The target is a lipocalin-like protein from Hymenobacter, possibly one domain of it, and the binder is a nanobody.

Target sequence: MKRTSLLPVLLGLAAGLSSCEKNEELPENIQWLTAKNWRMSANVTTFVYATGNARRDVDNYSVSPACDLDDFWQFAPDHALRIDEGASKCEAAAPQVNLAQWQLDAANHTLSVIGSSVRTYELLELTASTLKFKQDNGLSPLDGAPYYTTYTFTSF

Starting nanobody: DVQLVESGGGLVQPGGSLRLSCAYSGSISSIRYMDWYRQAPGKERELVAGININAKSPADSTNYADSVKGRFTISRDSAKNTVYLQMNSLKPEDTAVYYCNAIAYPGKELEFYWGQGTQVTVSS

In silico complex, binder last:
Amino acid sequence: MKRTSLLPVLLGLAAGLSSCEKNEELPENIQWLTAKNWRMSANVTTFVYATGNARRDVDNYSVSPACDLDDFWQFAPDHALRIDEGASKCEAAAPQVNLAQWQLDAANHTLSVIGSSVRTYELLELTASTLKFKQDNGLSPLDGAPYYTTYTFTSF
Amino acid sequence: DVQLVESGGGLVQPGGSLRLSCAYSGSISSIRYMDWYRQAPGKERELVAGININAKSPADSTNYADSVKGRFTISRDSAKNTVYLQMNSLKPEDTAVYYCNAIAYPGKELEFYWGQGTQVTVSS
Repeated sequence: MKRTSLLPVLLGLAAGLSSCEKNEELPENIQWLTAKNWRMSANVTTFVYATGNARRDVDNYSVSPACDLDDFWQFAPDHALRIDEGASKCEAAAPQVNLAQWQLDAANHTLSVIGSSVRTYELLELTASTLKFKQDNGLSPLDGAPYYTTYTFTSF
Repeated sequence: DVQLVESGGGLVQPGGSLRLSCAYSGSISSIRYMDWYRQAPGKERELVAGININAKSPADSTNYADSVKGRFTISRDSAKNTVYLQMNSLKPEDTAVYYCNAIAYPGKELEFYWGQGTQVTVSS
């Protein structure tokens, strides 16, 4: 634990923070994750049937309401995660921003979102423009085979 | 919610034909797929045929288990809110309870609905 602050020393943007924090080069994947906003661009649930039948992909994105599709995520270097409802909210009474925390374990290729509960995803891709991760949904109520959802987010 | 009611099961001789119907009602605008499953005594439930309610192309709209390809046809009459399974060239191994299923996505999570089942018996 060499440093608990994630603020870039080079920019001097630490409000109320000491200007004597050392420079720390963030890992490249963390730099990509924290540099931009992220909006979902795909949401696909995959069923892999127990009897070896063809895989079925269900496209949830194309049928999602516009008020869910304008949501965006912001990963802060201090591990805060802001989930913003965007320009429109599906429920008028809902908060504009939901707060959580994030953890990225590159060794195990996982992304965790920590709010009232912990959700852990398999990280499939992280670049400057693409964040793709997989949710294990457990056993399908259709036939008892495993099924999963793959999310793709695009930075903006 | 979605409600599903199967009908059309019965006893038929090998080589015969039967048509199953599944009437769907309720919150049907959220339905994405409708499927037929079957379960024979002592066996696991298995997919028989499925239809993508919102497919734009016939080639993308249906799928079949290998054991029924060429013999069974799934179809839909949207005016009657009914999905059909035409079963031709029936064999004793087709004997099972047949279940209609709907996969729906009302906006947040997938939801799964089952009918009560209808018995198909293929026997001389």

Both chains are numbered sequentially, without antibody numbering. The target's site spans strands bearing Thr45, Phe47, Arg56 and Val58, helical turns bearing Asn60 and Val63, and loops bearing Tyr49, Pro141 and Leu142. All structures here are predicted, and each verdict on binding is computed from them, not measured.

Each round makes substitutions in the nanobody and compares the result with the incumbent, the best design so far, beginning with the starting sequence.

Q: What comes of D35R in CDR1, with N101E and Y105N in CDR3?

A: The calculation strongly disfavors them, and no reliable complex emerges. In the incumbent, Asp35 forms a salt bridge with the target's Arg56, Asn101 grazes Leu142, and Tyr105 rests on Asn60 and Val63. Arginine at 35 would turn attraction into repulsion, though any of the three substitutions could contribute.

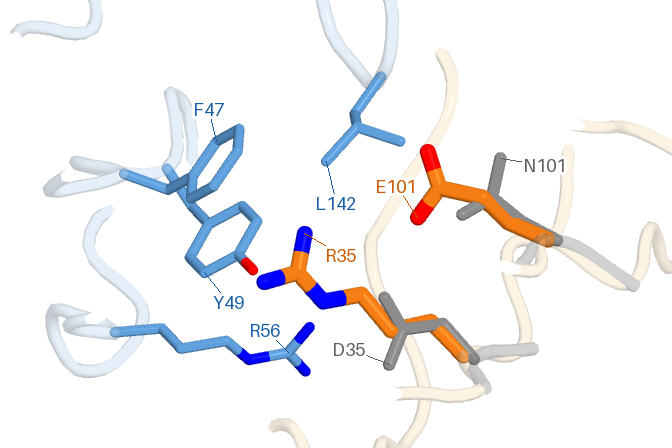
D35R and N101E are overlaid on the incumbent's pose near Phe47, Tyr49, Arg56 and Leu142, with old side chains gray, new ones orange and target residues blue. Only one of the repeated predictions is pictured each time, with dashes for its possible hydrogen bonds; the text follows the consensus of the predictions, so the two can differ.

Q: How does D35W fare alongside L110N in CDR3?

A: By the model, this variant is far less likely to bind, and its placement is uncertain. Tryptophan cannot supply the charge that pairs with the target's Arg56, while polar asparagine is probably a poor replacement for leucine against Thr45 and Phe47.

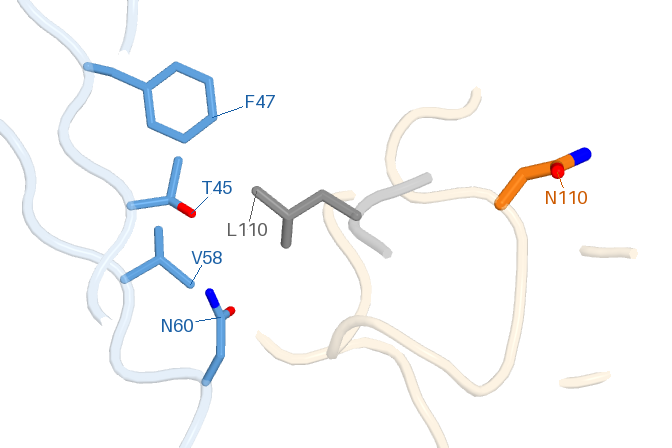
L110N is overlaid on the incumbent's pose beside the target's Thr45, Phe47, Val58 and Asn60.

Q: What happens with Y33F in CDR1, plus L110V and F112G in CDR3?

A: The set is heavily disfavored by the calculation, with no dependable pose. The incumbent's Tyr33 lies against the target's Arg56 and Val58, and Phe112 nestles among Phe47, Pro141 and Leu142. Shortening residue 110 and deleting the ring at 112 plausibly hollow out the hydrophobic contact.

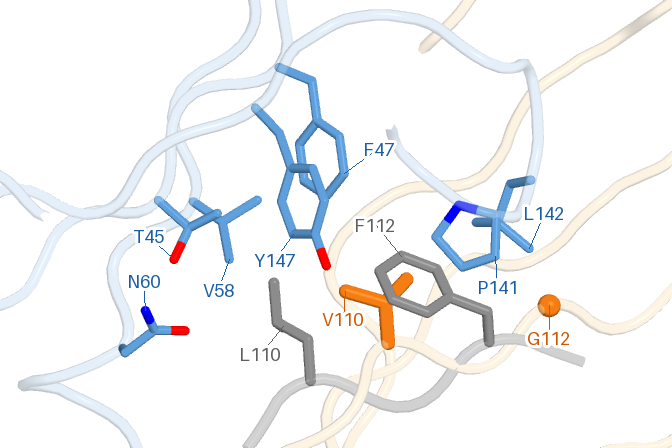
L110V and F112G appear with the target's Thr45, Phe47, Pro141 and Leu142.

Q: And if CDR3 takes L110F and F112R?

A: Binding becomes much less likely in the model, which cannot place the nanobody reliably. Both original side chains meet the target's Phe47. Arginine would bring charge into a nonpolar patch, and a ring at 110 may not fit where leucine does.

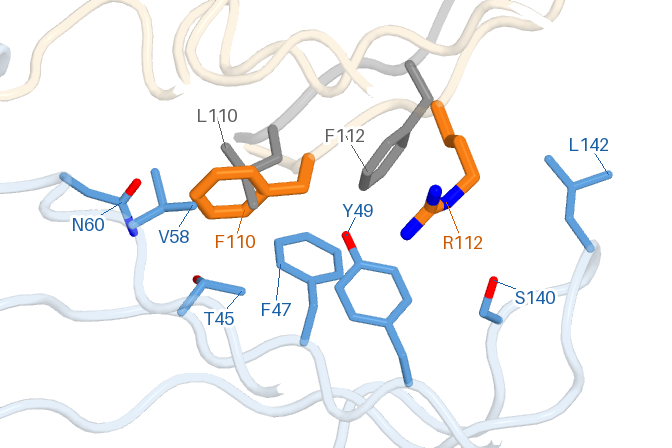
L110F and F112R are shown near the target's Thr45, Phe47, Tyr49 and Leu142.

Q: What does N54V do in CDR2?

A: The calculation is essentially indifferent, so the incumbent stays. Neither asparagine nor valine holds a steady target contact here. Elsewhere, the binder's Tyr105 gains a hydrogen bond to the target's Asn43, without evident benefit.

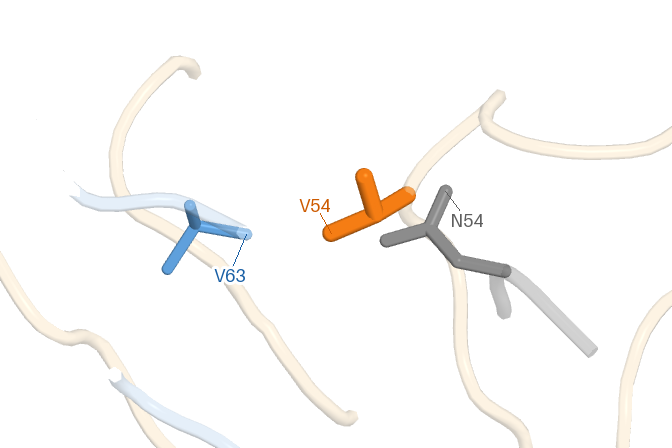
N54V is drawn with the target's Val63.

Q: How does the model judge N101Y, at the base of CDR3?

A: It finds the variant far less likely to bind and gives no trustworthy pose. Asn101 only brushes the target's Leu142, so lost contact hardly explains this. The bulky ring may crowd the interface or disturb how CDR3 sits.

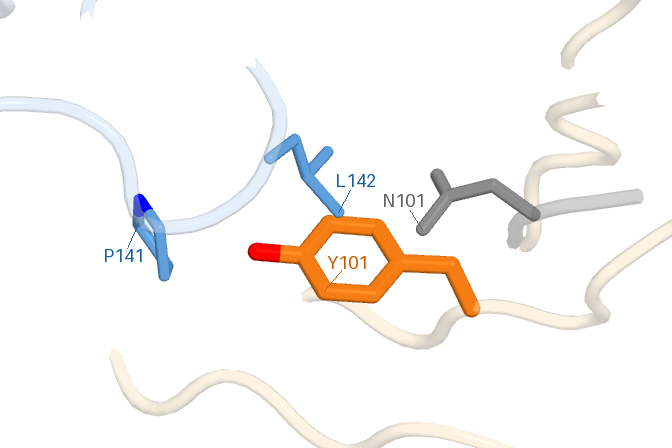
N101Y appears beside the target's Pro141 and Leu142.

Q: What follows from N101F, Y105W and F112L, all in CDR3?

A: The calculation weighs heavily against them, leaving the arrangement unresolved. Phenylalanine at 101 resembles the tyrosine just tried, and leucine at 112 offers less surface to the target's Phe47, Pro141 and Leu142. Either could mask the effect of Trp105.

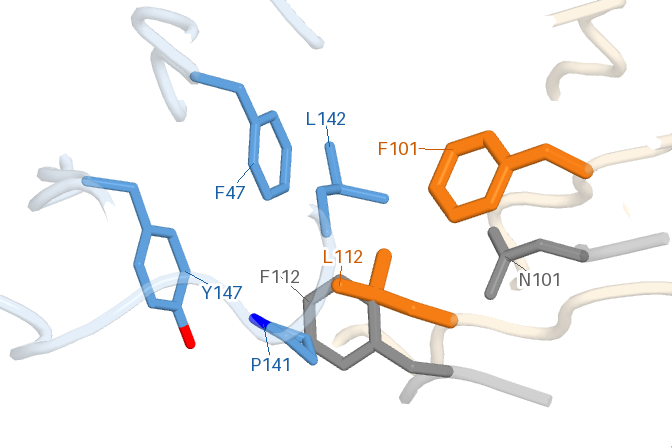
F112L and N101F are shown with the target's Phe47, Pro141, Leu142 and Tyr147.

Q: How do Y33F and F112M perform together?

A: The pair is strongly disfavored, and no convincing complex is predicted. Residue 33, which lies on the target's Arg56 and Val58, loses only a hydroxyl, while 112 trades a flat ring for a flexible chain. Keeping both hydrophobic is apparently not enough.

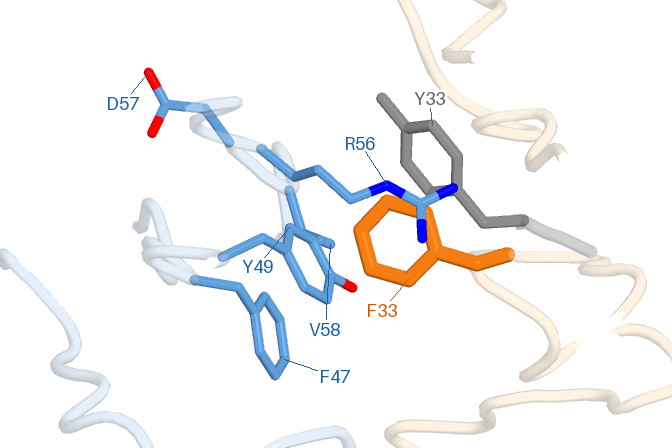
Y33F is drawn near the target's Tyr49, Arg56, Asp57 and Val58.

Q: What about Y33W and D35Y, combined with F112M?

A: Again the model makes binding far less likely and settles on no pose. The substitutions add bulk beside the target's Arg56, remove its acidic partner, and take the ring away from Phe47. Their effects cannot be separated.

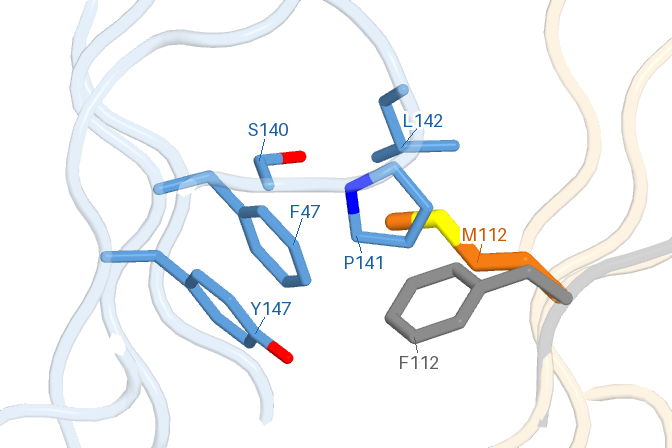
F112M is overlaid on the incumbent's pose near the target's Phe47, Pro141, Leu142 and Tyr147.

Q: Where do Y105T, L110Y and F112V leave the design?

A: They leave it greatly disfavored by the calculation, without a reliable pose. Threonine and valine probably cover less of the target than the rings they replace, near Val63 and Leu142 respectively. Tyrosine at 110 may crowd Thr45 and Phe47.

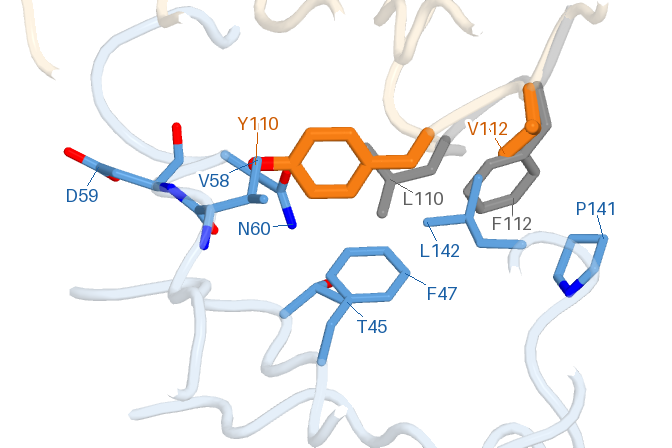
L110Y and F112V are overlaid on the incumbent's pose beside the target's Thr45, Phe47, Pro141 and Leu142.

Q: What is the effect of L110W?

A: By the model, binding is much less likely, and the docking becomes uncertain. This round isolates position 110, suggesting that the space by the target's Thr45 and Phe47 suits leucine but cannot take an indole ring. Variants with smaller residues there also fare poorly, though always with other substitutions present.

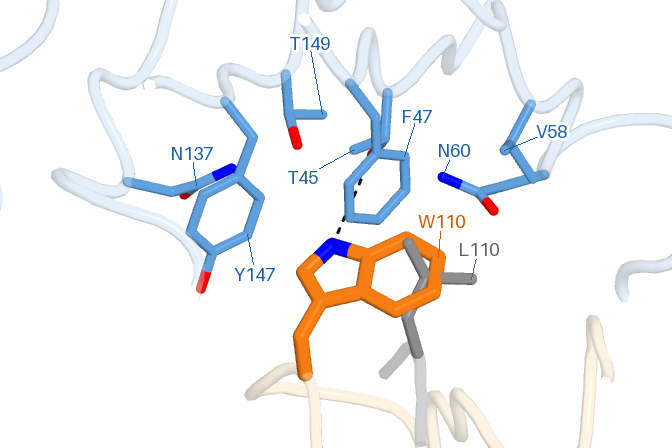
L110W appears among the target's Thr45, Phe47, Val58, Asn60 and Tyr147.

Q: How does R32L in CDR1 turn out?

A: It is favored by the calculation and becomes the incumbent. Arg32 rests on the target's Val63, whereas leucine reaches both Val58 and Val63, and its nonpolar side chain plausibly suits those valines better. In CDR2, Asn54 gains a hydrogen bond to the target's Ser62, while Lys56 settles against that serine and bonds to its backbone.

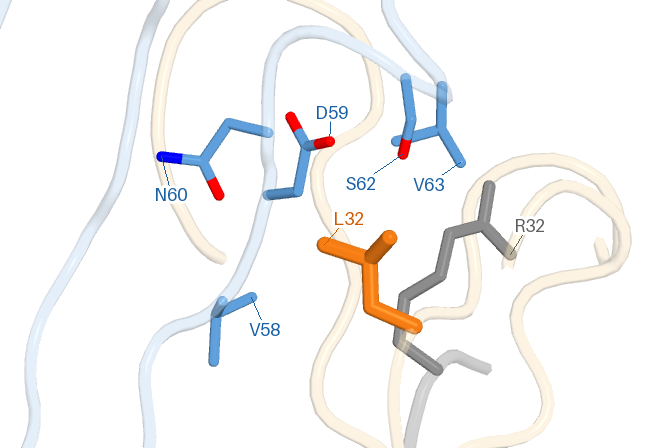
R32L is shown with the target's Val58, Asn60, Ser62 and Val63.

Q: With Leu32 in place, what does G50K in CDR2 bring?

A: The variant is less likely to bind, by the model, and is set aside. Gly50 scarcely meets the target's Arg56, but lysine presses against it, putting like charges together. The binder's Asn63 loses its hydrogen bond to Arg56, and Ile103 loses contact with Phe47. Repulsion and added bulk are both plausible causes.

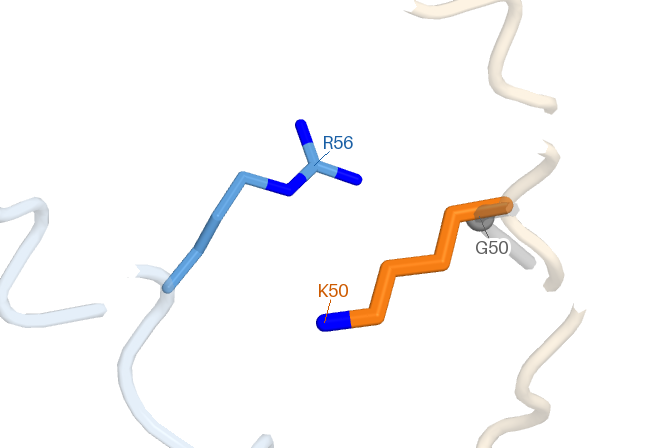
G50K is drawn beside the target's Arg56.

Q: What results from Y33M and D35G in CDR1?

A: The calculation disfavors them by a wide margin and yields no credible pose. Both the ring lying on the target's Arg56 and the carboxylate pairing with it disappear, which probably leaves that arginine poorly accommodated.

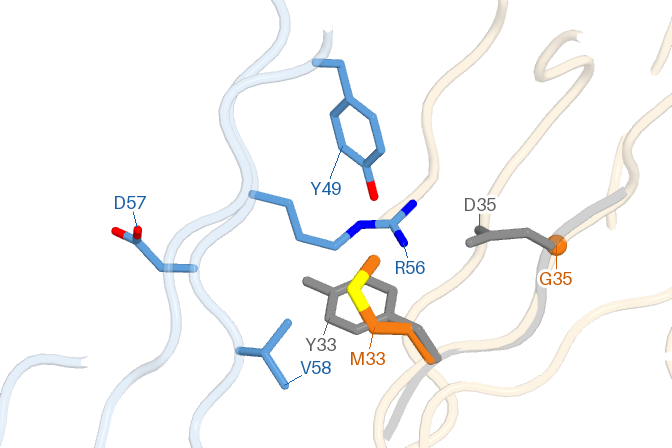
Y33M and D35G are overlaid on the incumbent's pose near the target's Tyr49, Arg56, Asp57 and Val58.

Q: How do S30G and I31L in CDR1 fare with Y105W?

A: Together they make binding more likely in the model, and all three join the incumbent. Gly30, like serine, only skims the target's Val63, which Leu31 now also brushes. Tyr105 had hydrogen-bonded to Asn43 and rested on Asn60 and Val63, whereas tryptophan lies against Asn43 and Asn60 and hydrogen-bonds to Ser64.

The binder's Lys108 gains a salt bridge with the target's Asp68, while the CDR2 contacts with Ser62 vanish. No substitution can claim the gain alone, but the earlier setback involving Y105W now seems more attributable to its companions.

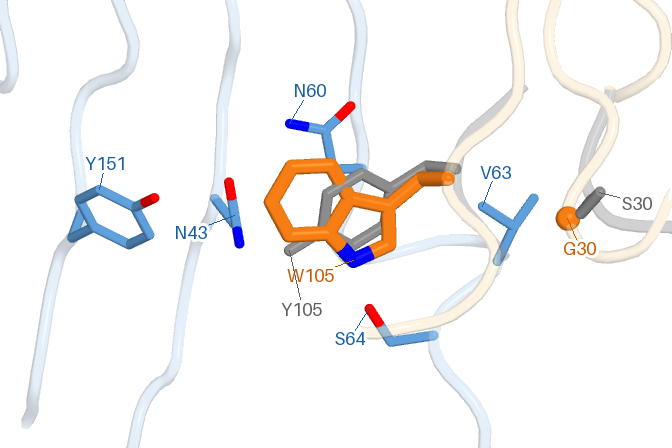
Y105W and S30G appear with the target's Asn43, Asn60, Val63 and Ser64.

Q: What comes of I53Q in CDR2 and P106I in CDR3?

A: The pair is favored by the calculation and is carried forward. Direct contacts do not explain why: Pro106 only grazed the target's Pro65, and neither new residue touches the target steadily. The binder's Lys108 now leans on Asp68 and adds a salt bridge with Asp71, perhaps because replacing proline lets the loop adjust.

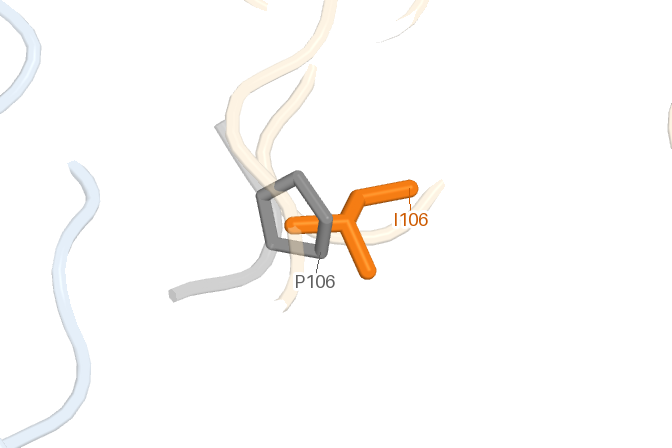
P106I is shown with no target residue close enough to draw.

This incumbent is the best design overall, carrying S30G, I31L, R32L, I53Q, Y105W and P106I. By the model, it is far more likely to bind than the start, and its interface is confidently predicted.

Final nanobody: DVQLVESGGGLVQPGGSLRLSCAYSGSISGLLYMDWYRQAPGKERELVAGINQNAKSPADSTNYADSVKGRFTISRDSAKNTVYLQMNSLKPEDTAVYYCNAIAWIGKELEFYWGQGTQVTVSS

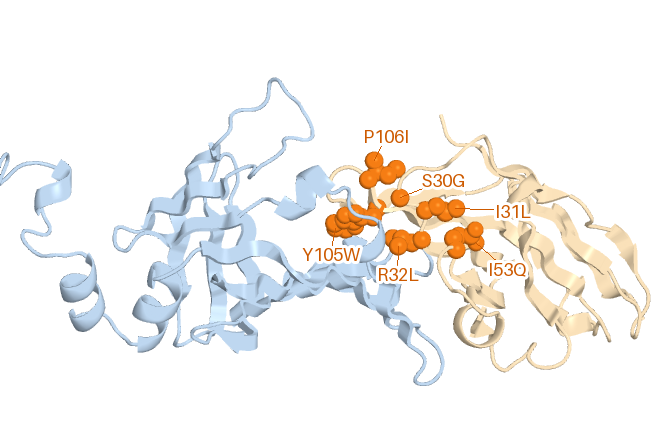
The whole final complex has the target in pale blue, the binder in pale orange and the side chains differing from the start as orange spheres.

The predictions favor a binder that covers the target's hydrophobic patch with well-fitted side chains: Leu110 on Thr45 and Phe47, Ile103 on Phe47, and Phe112 on Phe47, Pro141 and Leu142. The framework helps, with Tyr37 and Trp114 on Leu142, Leu47 on Tyr49, and Arg45 hydrogen-bonding to the backbone of Pro141 and Leu142.

Around the target's Arg56, they favor acidic Asp35, aromatic Tyr33 and the hydrogen bond from Asn63. Every variant altering the binder's position 33, 35 or 112 is strongly disfavored, though none tests those positions alone. Further along the site, the favored design puts nonpolar Leu32 on the target's Val58 and Val63, a broad Trp105 ring by Asn43, Asn60, Val63 and Ser64, and positive Lys108 beside Asp68 and Asp71.

The predictions argue against positive charge next to the target's Arg56 and against bulky rings at the binder's positions 101 and 110.